Interviewer: The target is UPF0235 protein JCM17844_12950, from Alphaproteobacteria.

Target sequence: MTASSPCFTAIEIFDRRPDGVRFSVKLTPKAASNMLDRVELDSDGAARLRVCVTVAPEKGKANKALIALLAKEFGLPKSTIHIQSGDTARLKTLHIDGDPDHLIDQLSRAMTRMSLGI

Starting nanobody, numbered sequentially like the target: DVQLVESGGGLVQAGGSLGLSCAASGTLKSINIMGWYRQAPGKQREMVATSASIGIIVYADSAKGRFTISRDNAKNTVYLQMNSLKPEDTAVYYCNYEAFLSRYESENYWGQGTQVTVSS

The predicted pose of the binder on its target:
Amino acid sequence: MTASSPCFTAIEIFDRRPDGVRFSVKLTPKAASNMLDRVELDSDGAARLRVCVTVAPEKGKANKALIALLAKEFGLPKSTIHIQSGDTARLKTLHIDGDPDHLIDQLSRAMTRMSLGI
Amino acid sequence: DVQLVESGGGLVQAGGSLGLSCAASGTLKSINIMGWYRQAPGKQREMVATSASIGIIVYADSAKGRFTISRDNAKNTVYLQMNSLKPEDTAVYYCNYEAFLSRYESENYWGQGTQVTVSS
Repeated sequence: MTASSPCFTAIEIFDRRPDGVRFSVKLTPKAASNMLDRVELDSDGAARLRVCVTVAPEKGKANKALIALLAKEFGLPKSTIHIQSGDTARLKTLHIDGDPDHLIDQLSRAMTRMSLGI
Repeated sequence: DVQLVESGGGLVQAGGSLGLSCAASGTLKSINIMGWYRQAPGKQREMVATSASIGIIVYADSAKGRFTISRDNAKNTVYLQMNSLKPEDTAVYYCNYEAFLSRYESENYWGQGTQVTVSS
């Protein structure tokens, strides 16, 4: 437990795919507001975006709200945003269709302007 | 206003290495992205690597595994270490500083560019 030197912690949250970009989300349903919260690291150092939605978790309501919120905040068409895995889990992998280099640039800028760092 | 000073370009053989640096000064913002973009003749400017003040780093596919971006916040300086250079990396490399004023407003500043030429 020492005061760390002022090292900059580098975070790679995006997983590149030929047809788009994937990243992990931890979803909190029944929250006070719909919001993108922050990037967090799990115990293994893997990064994920915490997201809050107000709706209940049942019957895909939370998933639909998640997609709508991501589309709004990142300026993306809803039709490009897919839940790749974790349909019924709080921890989800999202896939966004598009050019990976452009998406990674776009998404990192959006997360930065919203101050979503650790 | 933000001023950017780039350095480190030049001529190198394929397989070689170069380091670029870019120092920012002026009216700097705590929420920002510094990064490197490049433009080859007849092509559009493309992202190479960026480092956000919040910690997120990203690389273009062409850079991943060969280039390393880093930053020194005390010096407001970003670096790009380029290894295993190929002739297709030949371009003018531009430093970018994007200052975020709010959720919806940002300002972009660009350096003058530094030539990197990779001979076969």

Designer: Every structure and binding outcome here is a computed prediction, not a measurement.

Interviewer: The first edit is Gly55Met, in the binder's CDR2, where glycine hydrogen-bonds backbone to backbone with target Ile11. Would ordering it give me a better binder?

Designer: No, a far worse predicted binder, with no reliable placement on the target. The backbone pairing may need glycine's small size or unusual backbone angles.

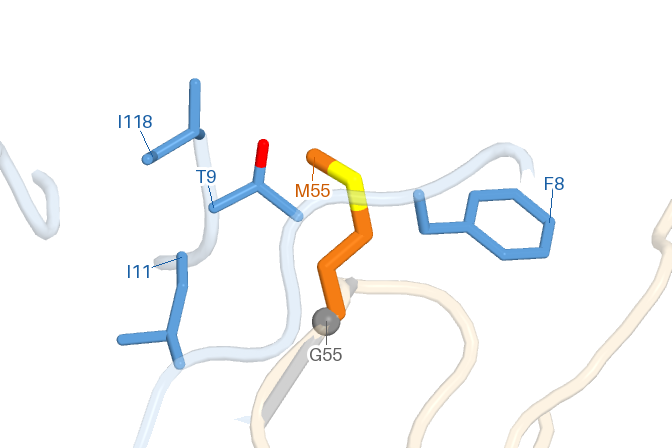
Gly55Met near target Phe8, Thr9 and Ile11, with the old side chain gray, the new orange and target residues blue. Each close-up shows one of several predicted models, with close polar atoms joined by dashes; the text counts only contacts that most of the models share.

Interviewer: Binder Ile33, in CDR1, rests against target Arg109 and Thr112. Is Ile33Lys expected to enhance or reduce affinity?

Designer: It is expected to reduce it greatly, leaving the binding arrangement uncertain. Lysine probably trades a snug nonpolar contact for repulsion from Arg109.

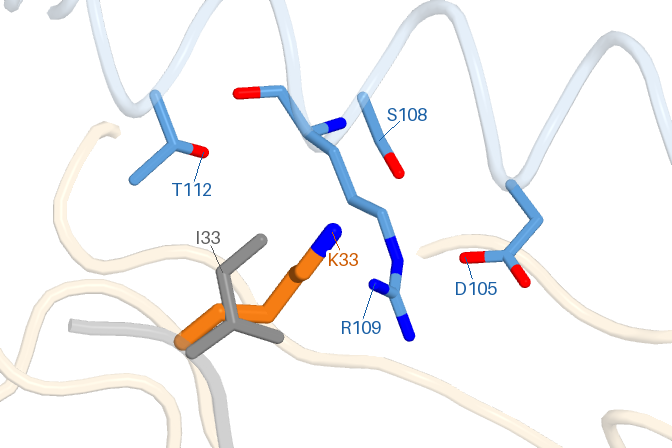
Ile33Lys overlaid on the baseline pose, near target Arg109 and Thr112.

Interviewer: Take Asn32Arg, Ile33Thr and Ile56Val together. Binder Asn32 grazes target Thr112, Ile33 meets Arg109 and Thr112, and Ile56 touches Met111. Enhancing, neutral or detrimental?

Designer: Strongly detrimental in the prediction, with no dependable complex. Shrinking both isoleucines could weaken nonpolar contact, but no single edit can be blamed.

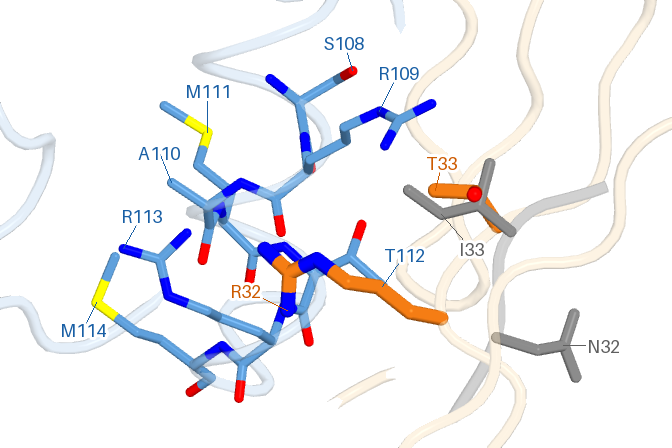
Asn32Arg and Ile33Thr overlaid on the baseline pose, near target Arg109 and Thr112.

Interviewer: Now Ile31Asn, Glu98Gln and Arg103Ile. Binder Ile31 touches target Thr112. In CDR3, Glu98 forms a salt bridge with target Arg109, while binder Arg103 forms one with Glu73, hydrogen-bonds to Arg113 and touches Met114. Does this variant strengthen or weaken binding?

Designer: It is predicted to weaken it greatly, and its position is unresolved. Removing the salt bridges is a plausible cause, though the edits' effects cannot be separated.

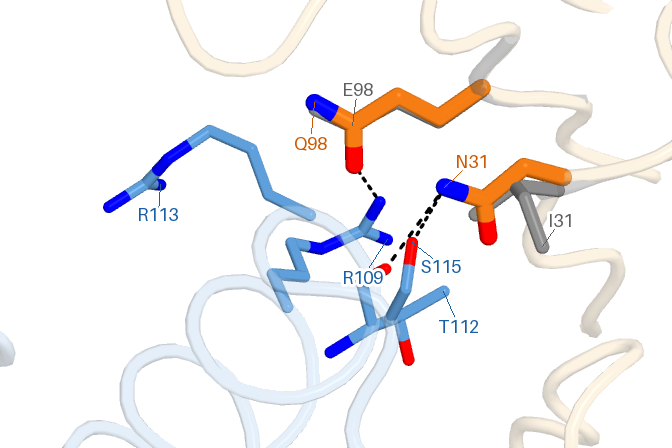
Ile31Asn and Glu98Gln near target Arg109, Thr112 and Arg113.

Interviewer: Binder Ser53, in CDR2, only brushes target Phe8. Would Ser53Arg give me a better binder?

Designer: No, an equivalent one is predicted, so the baseline stays. Arginine also just skims Phe8, which may be why its bulk is tolerated. Elsewhere, binder Ile54 gains target Ser115 and Leu116, while binder Ile31 and Ile33 lose Thr112.

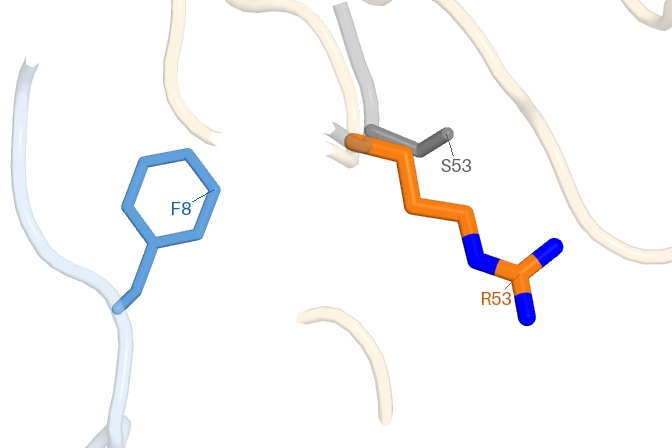
Ser53Arg near target Phe8.

Interviewer: And Ser53Gly, at that same glancing contact: affinity-enhancing or affinity-reducing?

Designer: It is expected to be sharply reducing, with no trustworthy pose. The contacts don't explain this. Since serine and arginine both serve, glycine may make the loop too flexible.

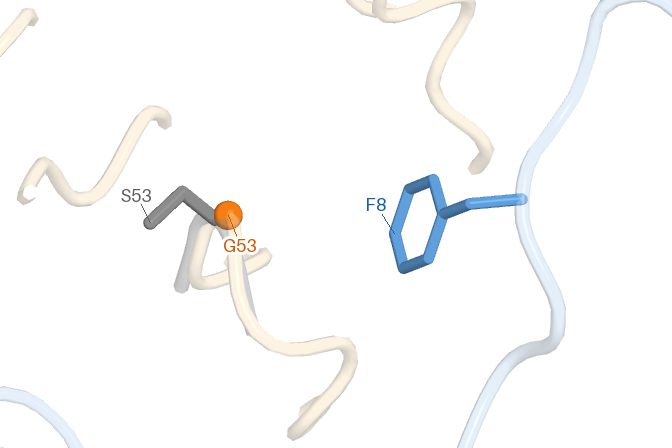
Ser53Gly near target Phe8.

Interviewer: Arg103Tyr alone replaces the binder arginine that engages target Glu73, Arg113 and Met114. How would you classify it?

Designer: Enhancing, as predicted, and it becomes the baseline. Tyrosine hydrogen-bonds to Glu73 and lies against Arg113, Met114 and Ile118, while binder Ile31 gains target Leu116. The ring probably covers this patch better, without bringing positive charge near Arg113.

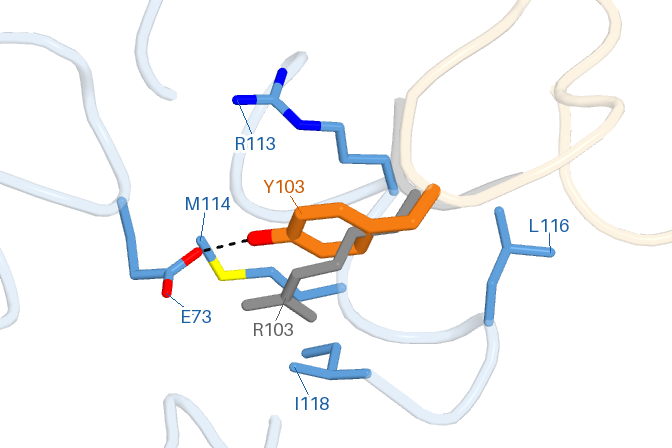
Arg103Tyr near target Glu73, Arg113, Met114 and Ile118.

Interviewer: Tyr103Ser swaps that ring, with those contacts, for a short side chain that retains a hydroxyl. Stronger or weaker?

Designer: Predicted binding is weaker, so tyrosine stays. Serine keeps only a faint contact with target Arg113. A hydroxyl apparently needs the ring's reach and surface to be useful here.

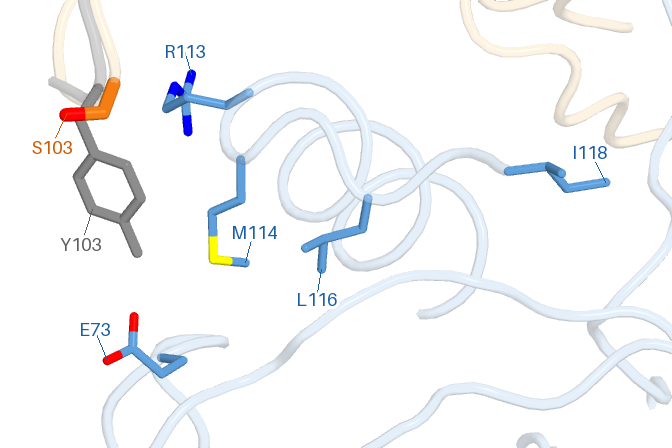
Tyr103Ser near target Glu73, Arg113, Met114 and Ile118.

Interviewer: Binder Phe100, in CDR3, sits against target Arg109, Thr112 and Arg113. Would Phe100Asp be a better binder to order?

Designer: No, it is predicted to be much worse, without a convincing complex. A negative charge might seem to suit the arginines, but aspartate probably cannot replace the ring's broad contact with their long side chains.

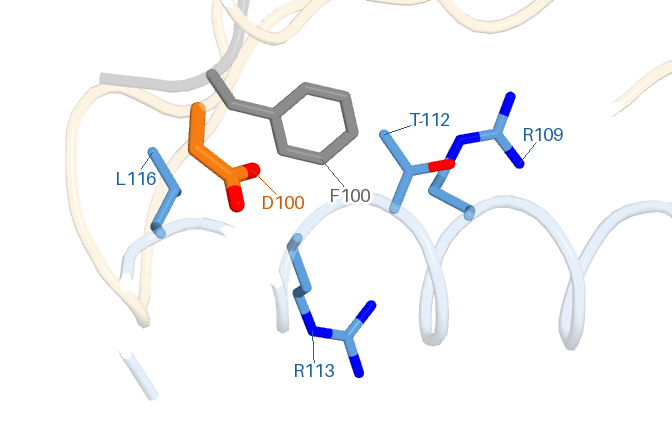
Phe100Asp overlaid on the baseline pose, near target Arg109, Thr112 and Arg113.

Interviewer: Binder Val58, in CDR2, nestles against target Phe14 and Ile104. Is Val58Asn expected to enhance or reduce affinity?

Designer: To reduce it greatly, by the prediction, and no clear binding mode emerges. A polar amide would likely give up its water here without finding hydrogen-bond partners.

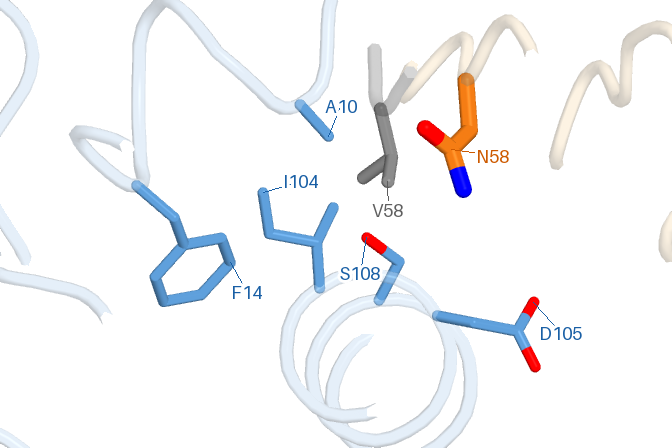
Val58Asn near target Phe14 and Ile104.

Interviewer: Binder Ser51, also in CDR2, makes marginal contact with target Phe8. Is Ser51Ala enhancing, neutral or detrimental?

Designer: It is computed to be enhancing, and joins Tyr103 in the baseline. Alanine still hardly meets Phe8, but binder Ile57 now contacts it. The benefit may be indirect, through how the loop settles.

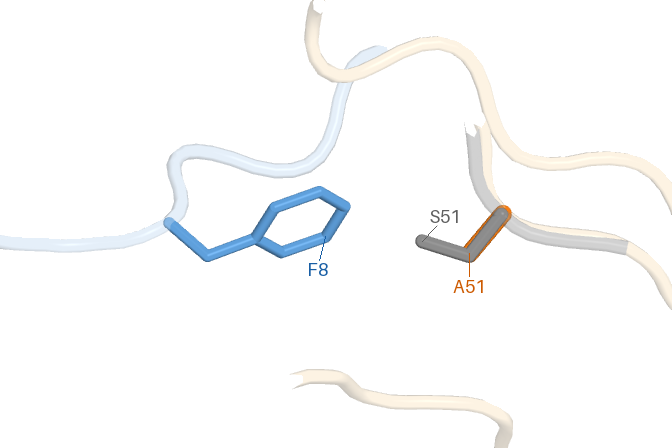
Ser51Ala near target Phe8.

Interviewer: Consider Lys29Pro, Ile31Arg and Leu101Pro together. Binder Lys29 and Leu101 have no consistent target contact, while Ile31 touches target Thr112 and Leu116. Do they strengthen or weaken binding?

Designer: They are predicted to strengthen it, and all three enter the baseline. Arg31 lies along target Arg113 and hydrogen-bonds to its backbone, and binder Ile54 gains target Met111, Ser115 and Gly117. The prolines make no steady contact but may stiffen CDR1 and CDR3. The credit belongs to the set.

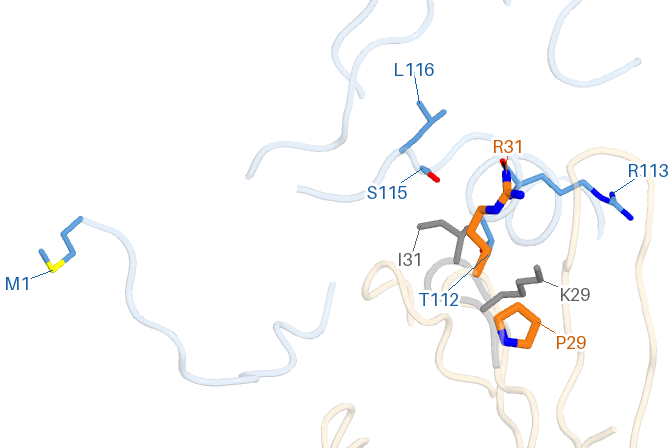
Ile31Arg and Lys29Pro, with target Thr112, Arg113 and Leu116.

Interviewer: Binder Ile57 touches target Phe8, Ala10 and Glu12, and its backbone pairs with Ile11. Would Ile57Trp give me a better binder?

Designer: No, a much worse one in the prediction. The backbone bond and Ala10 contact survive, but Phe8 and Glu12 are lost, and binder Ile56 leaves target Phe14. Tryptophan seems too bulky to fit as isoleucine does.

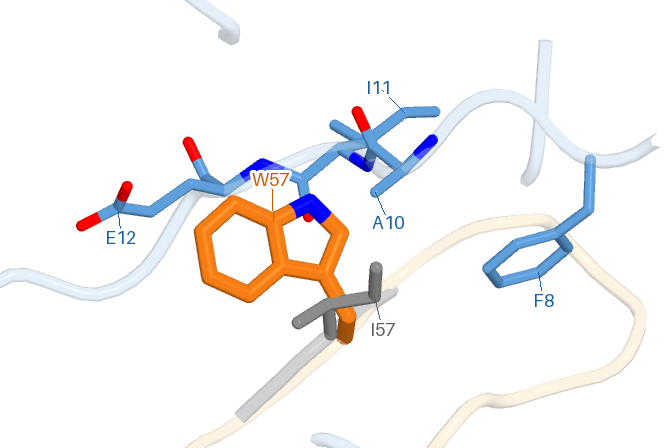
Ile57Trp near target Phe8, Ala10, Ile11 and Glu12.

Interviewer: Arg31Trp replaces the binder arginine bonded to target Arg113's backbone. Enhancing or reducing?

Designer: It is expected to be strongly reducing. Tryptophan instead touches and hydrogen-bonds to target Ser115, and binder Val58 loses target Phe14. The ring may shift the binder enough to disturb distant contacts.

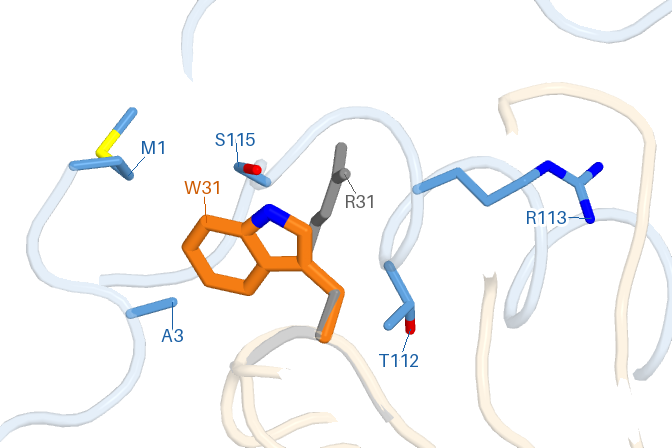
Arg31Trp near target Arg113 and Ser115.

Interviewer: Binder Ala52 now only grazes target Phe8 and Thr112. How do you classify Ala52Val?

Designer: Severely detrimental, according to the prediction. Valine reaches Thr112, but binder Ile54 loses it. The branched side chain probably crowds the loop, so the added contact displaces an existing one.

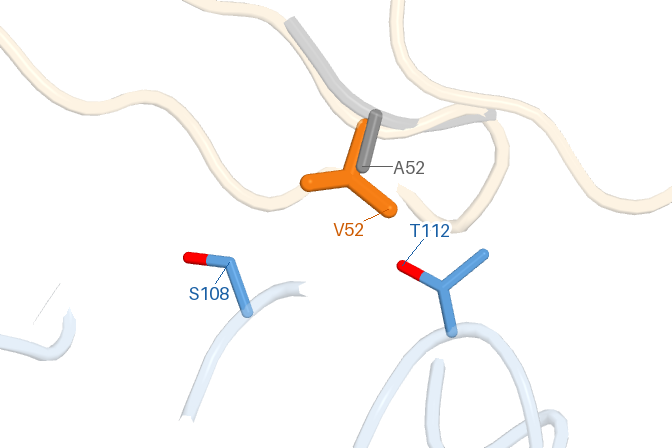
Ala52Val near target Ser108 and Thr112.

Interviewer: Binder Ile33 now contacts target Ser108, Arg109 and Thr112. Does Ile33Glu strengthen or weaken binding?

Designer: It is predicted to weaken it greatly, with no credible placement. Lysine also fares badly here, as does the variant containing threonine, which suggests a need for nonpolar contact over either charge.

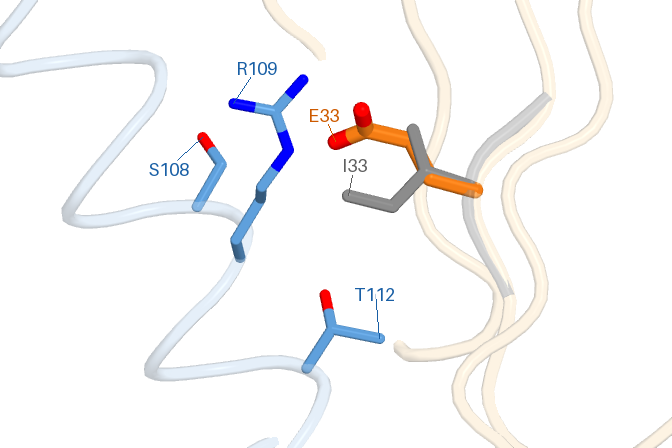
Ile33Glu overlaid on the baseline pose, near target Ser108, Arg109 and Thr112.

Interviewer: Which design is best overall?

Designer: The baseline carrying Lys29Pro, Ile31Arg, Ser51Ala, Leu101Pro and Arg103Tyr. It is predicted to bind far better than the start, with a confidently modelled interface.

Its sequence: DVQLVESGGGLVQAGGSLGLSCAASGTLPSRNIMGWYRQAPGKQREMVATAASIGIIVYADSAKGRFTISRDNAKNTVYLQMNSLKPEDTAVYYCNYEAFPSYYESENYWGQGTQVTVSS

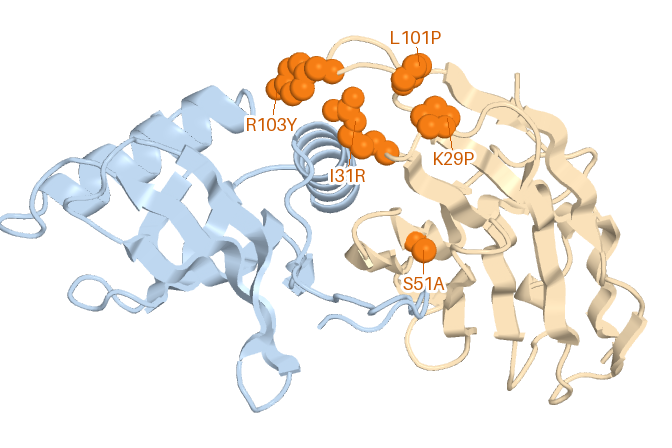
The final complex, target pale blue and binder pale orange, with side chains that differ from the start as orange spheres.

Interviewer: What does this target want from a binder?

Designer: The predictions favor a closely fitting CDR2. Binder Gly55 and Ile57 pair with the backbone of target Ile11, while binder Ile54, Ile56 and Val58 supply nonpolar side chains to the surface formed by target Phe14, Ile104, Met111 and Thr112. Alanine suits binder positions 51 and 52.

Along the target helix from Ser108 to Arg113, they favor nonpolar Ile33, aromatic Phe100 and Tyr103, and Arg31 reaching the backbone, the last adopted together with the two prolines. Salt bridges join binder Asp61, Lys64 and Glu98 to target Arg16, Glu12 and Arg109, respectively, though none is tested alone.

They disfavor charge at binder position 33, polar replacements at 58 and 100, extra bulk at 52, 55 and 57, tryptophan at 31, glycine at 53 and a short side chain at 103.